# Tuning a minibinder against a GntR-type protein

The surface this binder covers is mostly helical and draws on two distant stretches of its target, an HTH gntR-type domain-containing protein. Near the N-terminus, the target offers a hydrophobic patch edged with polar and charged side chains. Much later in its chain, it presents a tyrosine and a valine alongside arginines.

Target sequence: MSGSSRNGSVTRSTLRQQIADALRDEVLAGRLQPGQEFTVKEIAEQYGVSATPVREALVDLSAQGLLDADQHRGFHVHEYSVEDYRGIVEARSLVTDGMFHSLEDGHQRFRRADEPRTVAALAGVRRRGEEAQRASLAGDLTVLIGYDLRYWNELGTLFGNPYLADFLHRLRVQSWVCAVQHLRRLTDLRGALWSGHTDLVDALAQRDTKTARSIVAQYNAHSLELVERLARG

The starting minibinder, 87 residues long: MLSARYASLVQRARDKFKDEPEIREALEAILEEIERSPKGEANRFQLRYFLENAGVDPDTIEDVFAEIDRVVGSSNLSLEDIAKVLD

Predicted complex (target, then binder):
Amino acid sequence: MSGSSRNGSVTRSTLRQQIADALRDEVLAGRLQPGQEFTVKEIAEQYGVSATPVREALVDLSAQGLLDADQHRGFHVHEYSVEDYRGIVEARSLVTDGMFHSLEDGHQRFRRADEPRTVAALAGVRRRGEEAQRASLAGDLTVLIGYDLRYWNELGTLFGNPYLADFLHRLRVQSWVCAVQHLRRLTDLRGALWSGHTDLVDALAQRDTKTARSIVAQYNAHSLELVERLARG
Amino acid sequence: MLSARYASLVQRARDKFKDEPEIREALEAILEEIERSPKGEANRFQLRYFLENAGVDPDTIEDVFAEIDRVVGSSNLSLEDIAKVLD
């Protein structure tokens, strides 16, 4: 391995973070199901790693609301209700409304769209959005979730407040964990999933905050309507 | 001792990724791990770990796993699963 192949935009994640990311992906893919129990030892054996970084990763995921710690070295995947989903989407809406309000009042964090780093970052976000949109239109839920989460997280960091970006990311992961339980009941998801990713990026790149705000509102409304409808029946 | 199916898949990985030696290195590593396993499987985490250690950038790693997700539904990868990814 050459350390010289790394630059400031590409860094190797820690073993602890690698384990946490892999487990989160298993939860989102439904390979670890809501309420499913497992131990540090089982994961360490499966991954071929020692117990310490596994335990640390499980504690991290528990702090993020994805797992609950059981007695005696066990964990289980947290079970979100439709009521939880409604609360999560509401929280997401309130935070993003505040972020757009802040932009409209002349806070200048996102308004440097012509800066070279911002241009490169928007191109990267748009690439994530294109893949998410393609997966959404194809009904490919597992692929969609991965690109969707990266898309929103990268987009959120361009607003320049890491506390808000981190908070929204946690809420979005939690909402996906809840939503996938319902969405997997459908045999064909084509036409059912939100696919406004590139439109949103383009609106933000053009500094059209009115359109961007409308697109985010539509996203949130669509998300809630879909899950509530599927939960009824 | 390594099986003929393993050797065939190693050659397929070398052919498909001849211009991407880091991905090839990681695929050879996961194929070896699968071959050594009593169950004939290795976890997706192990492939991600090999890709990161080989120096594959995070965007490319996510693209690799998006492709795996399109054709493989399981947490553990068999030689058959890698064959599907190489197709």

The binder's helix 3 lies over the first region, around target L15, Q18 and Y47. Its helix 4 meets the second, around target V143, Y147 and R150. Each design below adds one mutation to the running best, which is initially the starting sequence. All structures and binding effects here come from computation, and none has been measured in a laboratory.

1. What happens with Y to H at position 49? The binder's tyrosine sits in helix 3 and rests against target L15 and Q18. The mutation is predicted to impair binding severely. The model can no longer place the binder with confidence, so there are no new contacts to inspect. Histidine is smaller and more polar than tyrosine, and it may make a poor cover for the hydrophobic leucine.

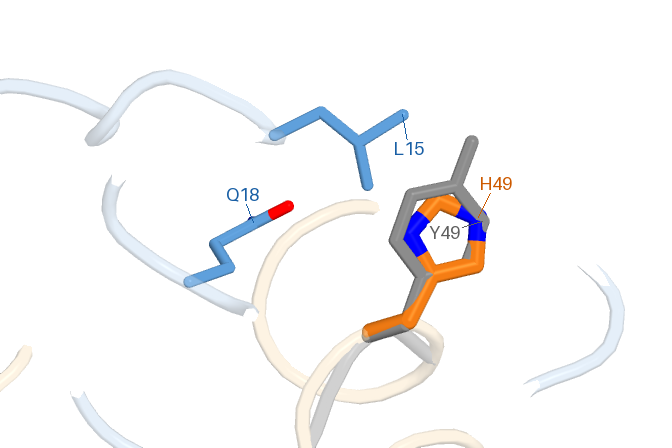
Y to H at binder position 49, overlaid on the starting pose near target L15 and Q18, with the old side chain gray, the new one orange and target residues blue. These views use one predicted model apiece and draw its polar contacts as dashes; only those that persist from model to model count as bonds in the text.

2. How does D to V at position 63 fare? This aspartate in helix 4 makes a hydrogen bond to target Y147. Valine is computed to be strongly unfavorable, and no reliable arrangement of the complex emerges. It may be unsuitable because it puts a nonpolar group in a polar spot, or because its branching close to the backbone sits poorly in a helix.

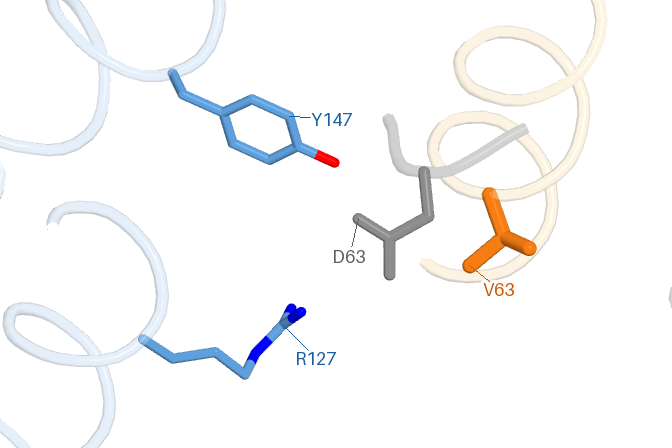
D to V at binder position 63, overlaid on the starting pose near target R127 and Y147.

3. What about S to D at position 74? The serine lies in the loop after helix 4 and only grazes target R31. This mutation is predicted to impair binding greatly, leaving the binder's placement uncertain. An acid might seem a natural partner for the arginine, but target D25 and E26 are also in the neighborhood. Repulsion from them is one possibility, though the serine's faint contact does not explain so large an effect.

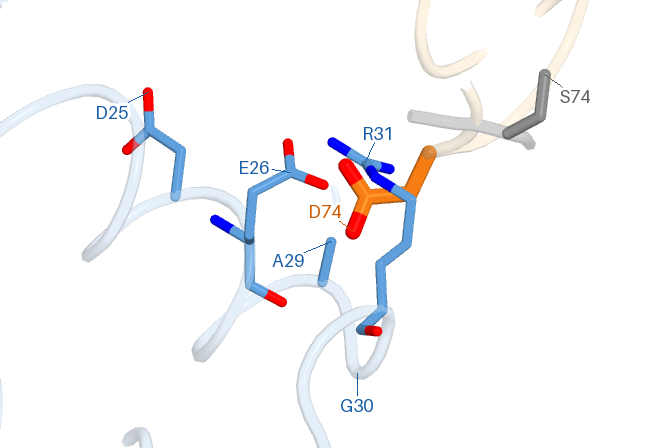
S to D at binder position 74, overlaid on the starting pose near target D25, E26, A29, G30 and R31.

4. What does E to Y at position 62 do? The glutamate, in helix 4, leans against target R150. Tyrosine is predicted to improve binding by a wide margin, and this design becomes the running best. The new side chain packs against target G146, Y147 and R150 and hydrogen bonds to the backbone of G146 and Y147, while binder D59 picks up packing against R150. Glycine leaves a helix surface open, and a flat ring probably fills that space while lying well against the arginine.

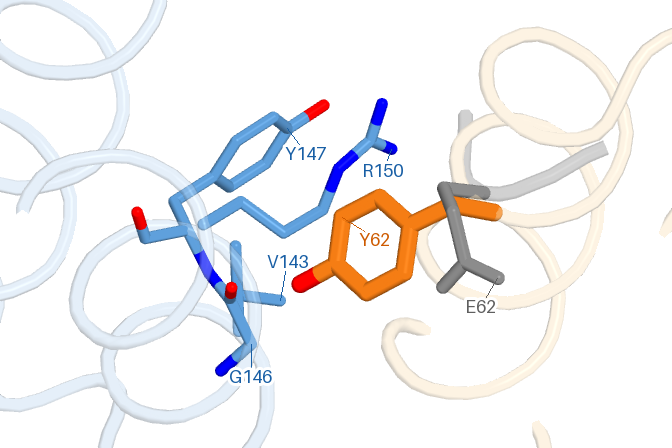
E to Y at binder position 62, with target V143, G146, Y147 and R150.

5. How does the interface respond to F to P at position 45? This phenylalanine in helix 3 nestles among target L15, Q18, I19, A22, Y47 and V49. Proline is computed to be highly unfavorable, and the complex has no dependable predicted structure. The mutation removes a large ring from a hydrophobic pocket and also constrains the helix backbone. Either could be responsible, and this design cannot separate them.

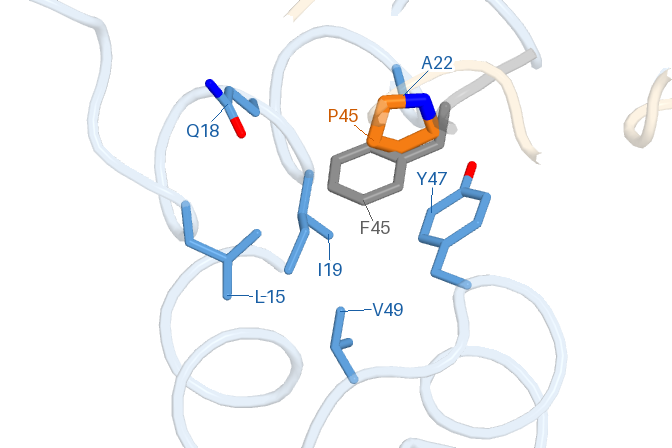
F to P at binder position 45, with target L15, Q18, I19, A22, Y47 and V49.

6. What follows from D to Y at position 59? The aspartate in helix 4 forms salt bridges with target R128 and R150 and packs against the latter, but it also sits near the like-charged target E154. Predicted binding is essentially unchanged, so the aspartate stays. Tyrosine keeps only packing against R128. Elsewhere, binder Y49 gains contact with target Q18, and target R31 trades its salt bridge with binder D69 for a hydrogen bond to the backbone of binder G73. Relief from the repulsion may help offset the lost attractions.

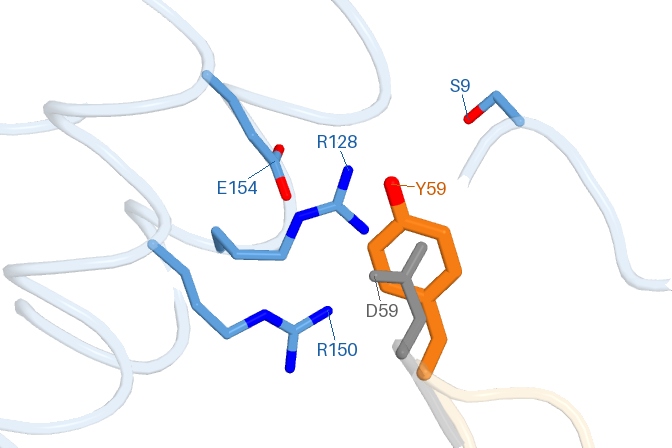
D to Y at binder position 59, with target S9, R128, R150 and E154.

7. Does A to P at position 54 matter? This alanine in helix 3 has no lasting contact with the target. The mutation is predicted to impair binding. Proline makes no lasting contact either, and the shifts elsewhere look helpful, including a salt bridge from binder R70 to target D140, so the contacts do not explain the result. Proline lacks the backbone NH that a helix uses for hydrogen bonding, and it may distort the end of helix 3.

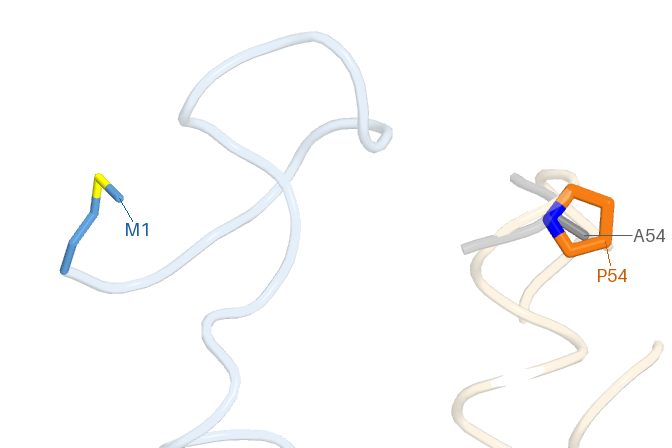
A to P at binder position 54, with target M1.

8. What is the effect of S to Q at position 74? The running best still has the loop serine that brushes target R31. Glutamine is computed to be about neutral and is not kept. It too only brushes R31, while binder R70 gains a salt bridge to target D140 and binder D59 loses its packing against target R150. Since a longer, uncharged residue is tolerated, the earlier aspartate's problem may be charge more than size, although that design lacked binder Y62.

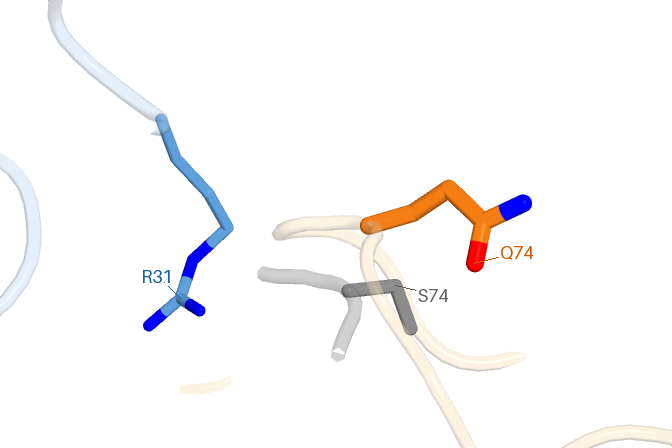
S to Q at binder position 74, with target R31.

9. How does Y to W at position 62 compare? The binder's tyrosine lies against target G146, Y147 and R150, with hydrogen bonds to the backbone of G146 and Y147. Predicted binding stays about level, and tyrosine is retained. Tryptophan still packs against G146 and R150 but loses the hydrogen bonds and the Y147 contact, and binder D59 stops packing against R150. This suggests that the advantage over glutamate comes mainly from aromatic packing.

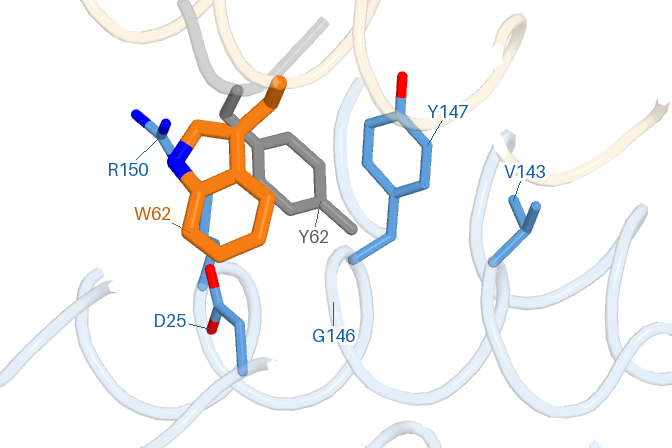
Y to W at binder position 62, with target D25, V143, G146, Y147 and R150.

10. What comes of D to G at position 59? The mutation removes the binder side chain that pairs with target R128 and R150 and lies near target E154. It is computed to make little difference, and the running best stands. Glycine scarcely reaches R150, but binder D63 now forms a salt bridge with that arginine, which may compensate. As with tyrosine here, binder Y49 gains contact with target Q18, and target R31 switches from binder D69 to the backbone of binder G73. The salt bridges at position 59 appear dispensable.

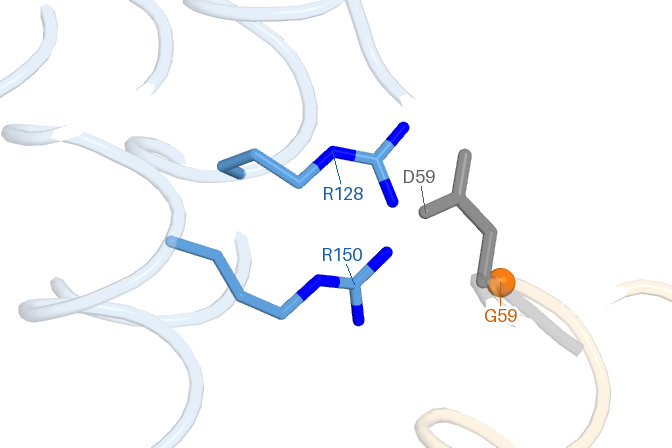
D to G at binder position 59, with target R128 and R150.

11. What does R to L at position 70 bring? In the running best, this helix 4 arginine makes only glancing contact with target D140 and V143. No appreciable change in binding is predicted, so arginine remains. Leucine does settle against V143, a sensible hydrophobic pairing. The gain may be too small to matter, or it may be balanced by losing a positive charge near D140.

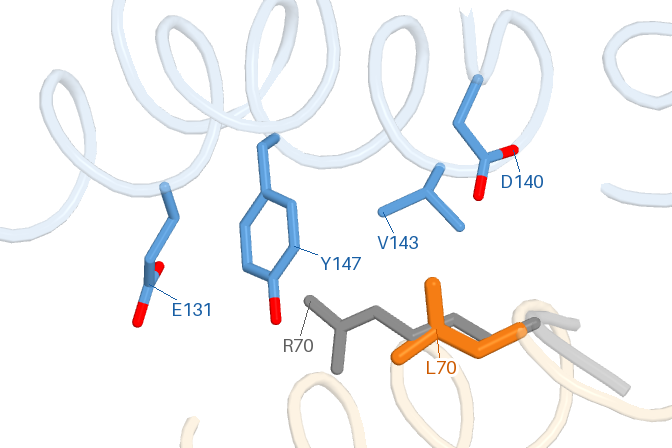
R to L at binder position 70, with target E131, D140, V143 and Y147.

12. How does R to I at position 44 turn out? The binder's arginine, early in helix 3, packs against target R31 even though both are positively charged. Isoleucine is computed to be unfavorable. It makes only faint contact with target E26 and R31, and binder F45 and D59 lose packing against target V49 and R150, respectively. New contacts from binder Y62 and R70 do not make up the difference. The arginine's long reach may provide packing that outweighs the repulsion.

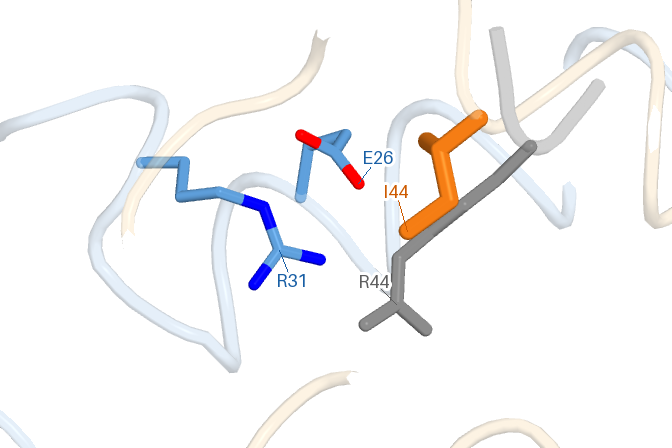
R to I at binder position 44, with target E26 and R31.

13. What happens with N to V at position 53? This asparagine in helix 3 hydrogen bonds to R12, in a loop of the target. The mutation is predicted to leave binding much as it is and is not carried forward. Valine hardly meets R12, and binder D59 loses its packing against target R150. A hydrogen bond to a flexible loop side chain may be worth little when water can readily replace it.

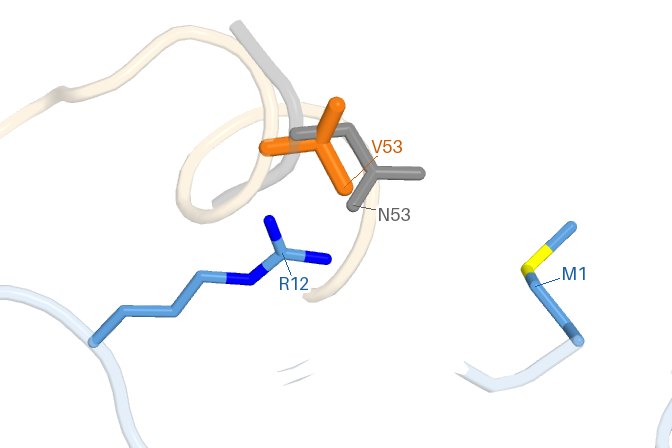
N to V at binder position 53, with target M1 and R12.

14. What does E to N at position 52 change? The glutamate in helix 3 both packs against and hydrogen bonds to target Q18. Asparagine is predicted to improve binding, and it joins binder Y62 in the new running best. The shorter side chain keeps the Q18 packing but makes its hydrogen bond to the backbone of target S13. An amide can donate hydrogen bonds as well as accept them, and a backbone partner may offer a steadier hold than a mobile side chain. Losing the negative charge could also contribute.

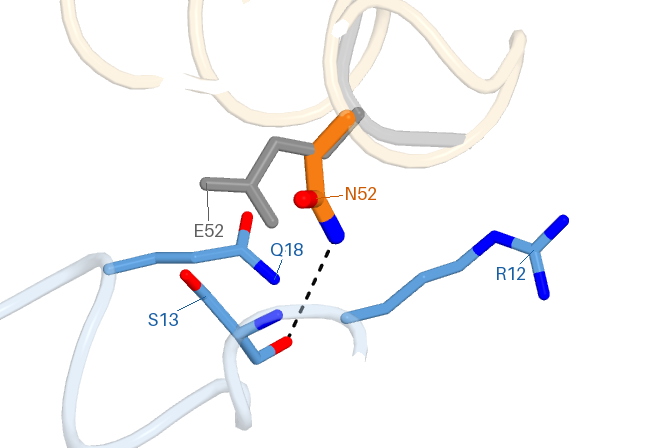
E to N at binder position 52, with target R12, S13 and Q18.

15. What about D to N at position 69? This helix 4 aspartate forms a salt bridge with target R31 and rests against target T142. The mutation is computed to be unfavorable. Asparagine keeps the T142 contact but loses the salt bridge, while binder R48 loses contact with target A22 and binder Y49 gains it with target Q18. Because the two side chains are so similar in shape, charge is the likely cause. The same bridge disappears without a predicted penalty in the position 59 designs, but there R31 finds a backbone partner instead.

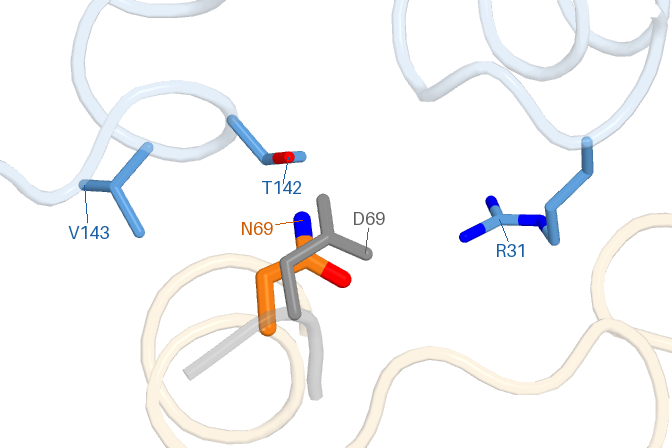
D to N at binder position 69, with target R31, T142 and V143.

16. How does D to E at position 63 fare? The binder's aspartate still hydrogen bonds to target Y147, and the mutation lengthens it by one carbon. Predicted binding is about the same, so aspartate stays. Glutamate loses the hydrogen bond and only skims target R128 and Y147. That bond alone is therefore unlikely to explain the earlier result with valine. A polar or acidic side chain that fits the helix may be what counts, though valine is tested in a different background.

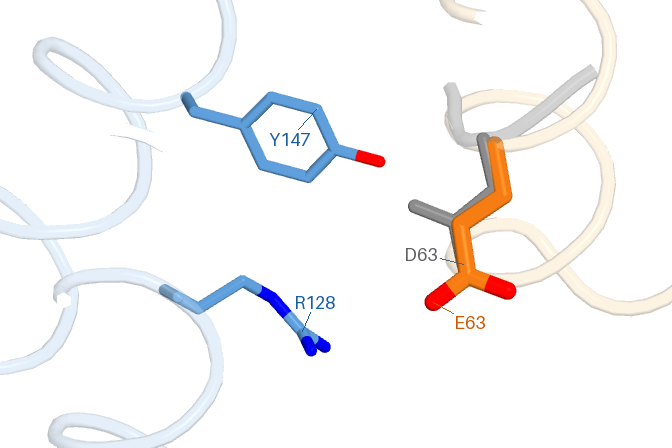
D to E at binder position 63, with target R128 and Y147.

The best design overall carries two mutations, E to Y at position 62 and E to N at position 52. It is predicted to improve binding greatly over the start, and its interface is modelled with confidence. In this final model, binder N52 keeps its hydrogen bond to the backbone of target S13, while binder Y62 shows only its packing against target R150.

Final sequence: MLSARYASLVQRARDKFKDEPEIREALEAILEEIERSPKGEANRFQLRYFLNNAGVDPDTIYDVFAEIDRVVGSSNLSLEDIAKVLD

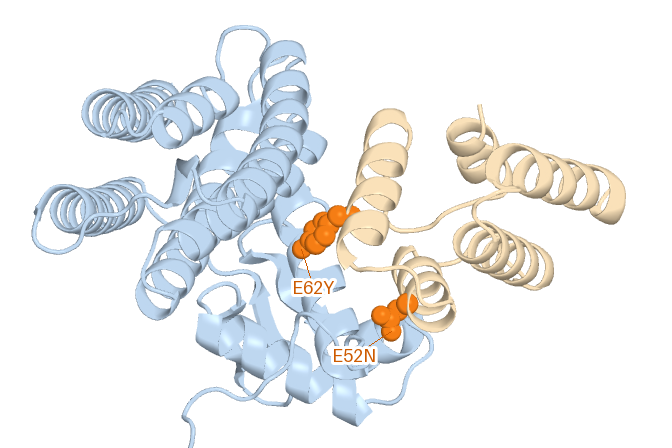
The whole final complex, with the target pale blue, the binder pale orange and the side chains that differ from the start as orange spheres.

So what does this target want from a binder? On helix 3, the predictions favor keeping F45 in the hydrophobic pocket and Y49 over target L15, although each is compared with only one alternative. They also favor a short amide at binder position 52, within reach of the target's backbone, and the long arginine at binder position 44 despite its like-charged neighbor.

On helix 4, the predictions favor a large aromatic ring at binder position 62 against target R150, with tyrosine and tryptophan about equal. They favor an acid of either length at binder position 63 and a negative charge at binder position 69 to meet target R31. Binder positions 53, 59 and 70 tolerate the replacements tried, even where salt bridges or hydrogen bonds are lost. The changes the predictions warn against are proline in helix 3, histidine at 49, isoleucine at 44, valine at 63, asparagine at 69 and aspartate at 74, where uncharged serine and glutamine both serve.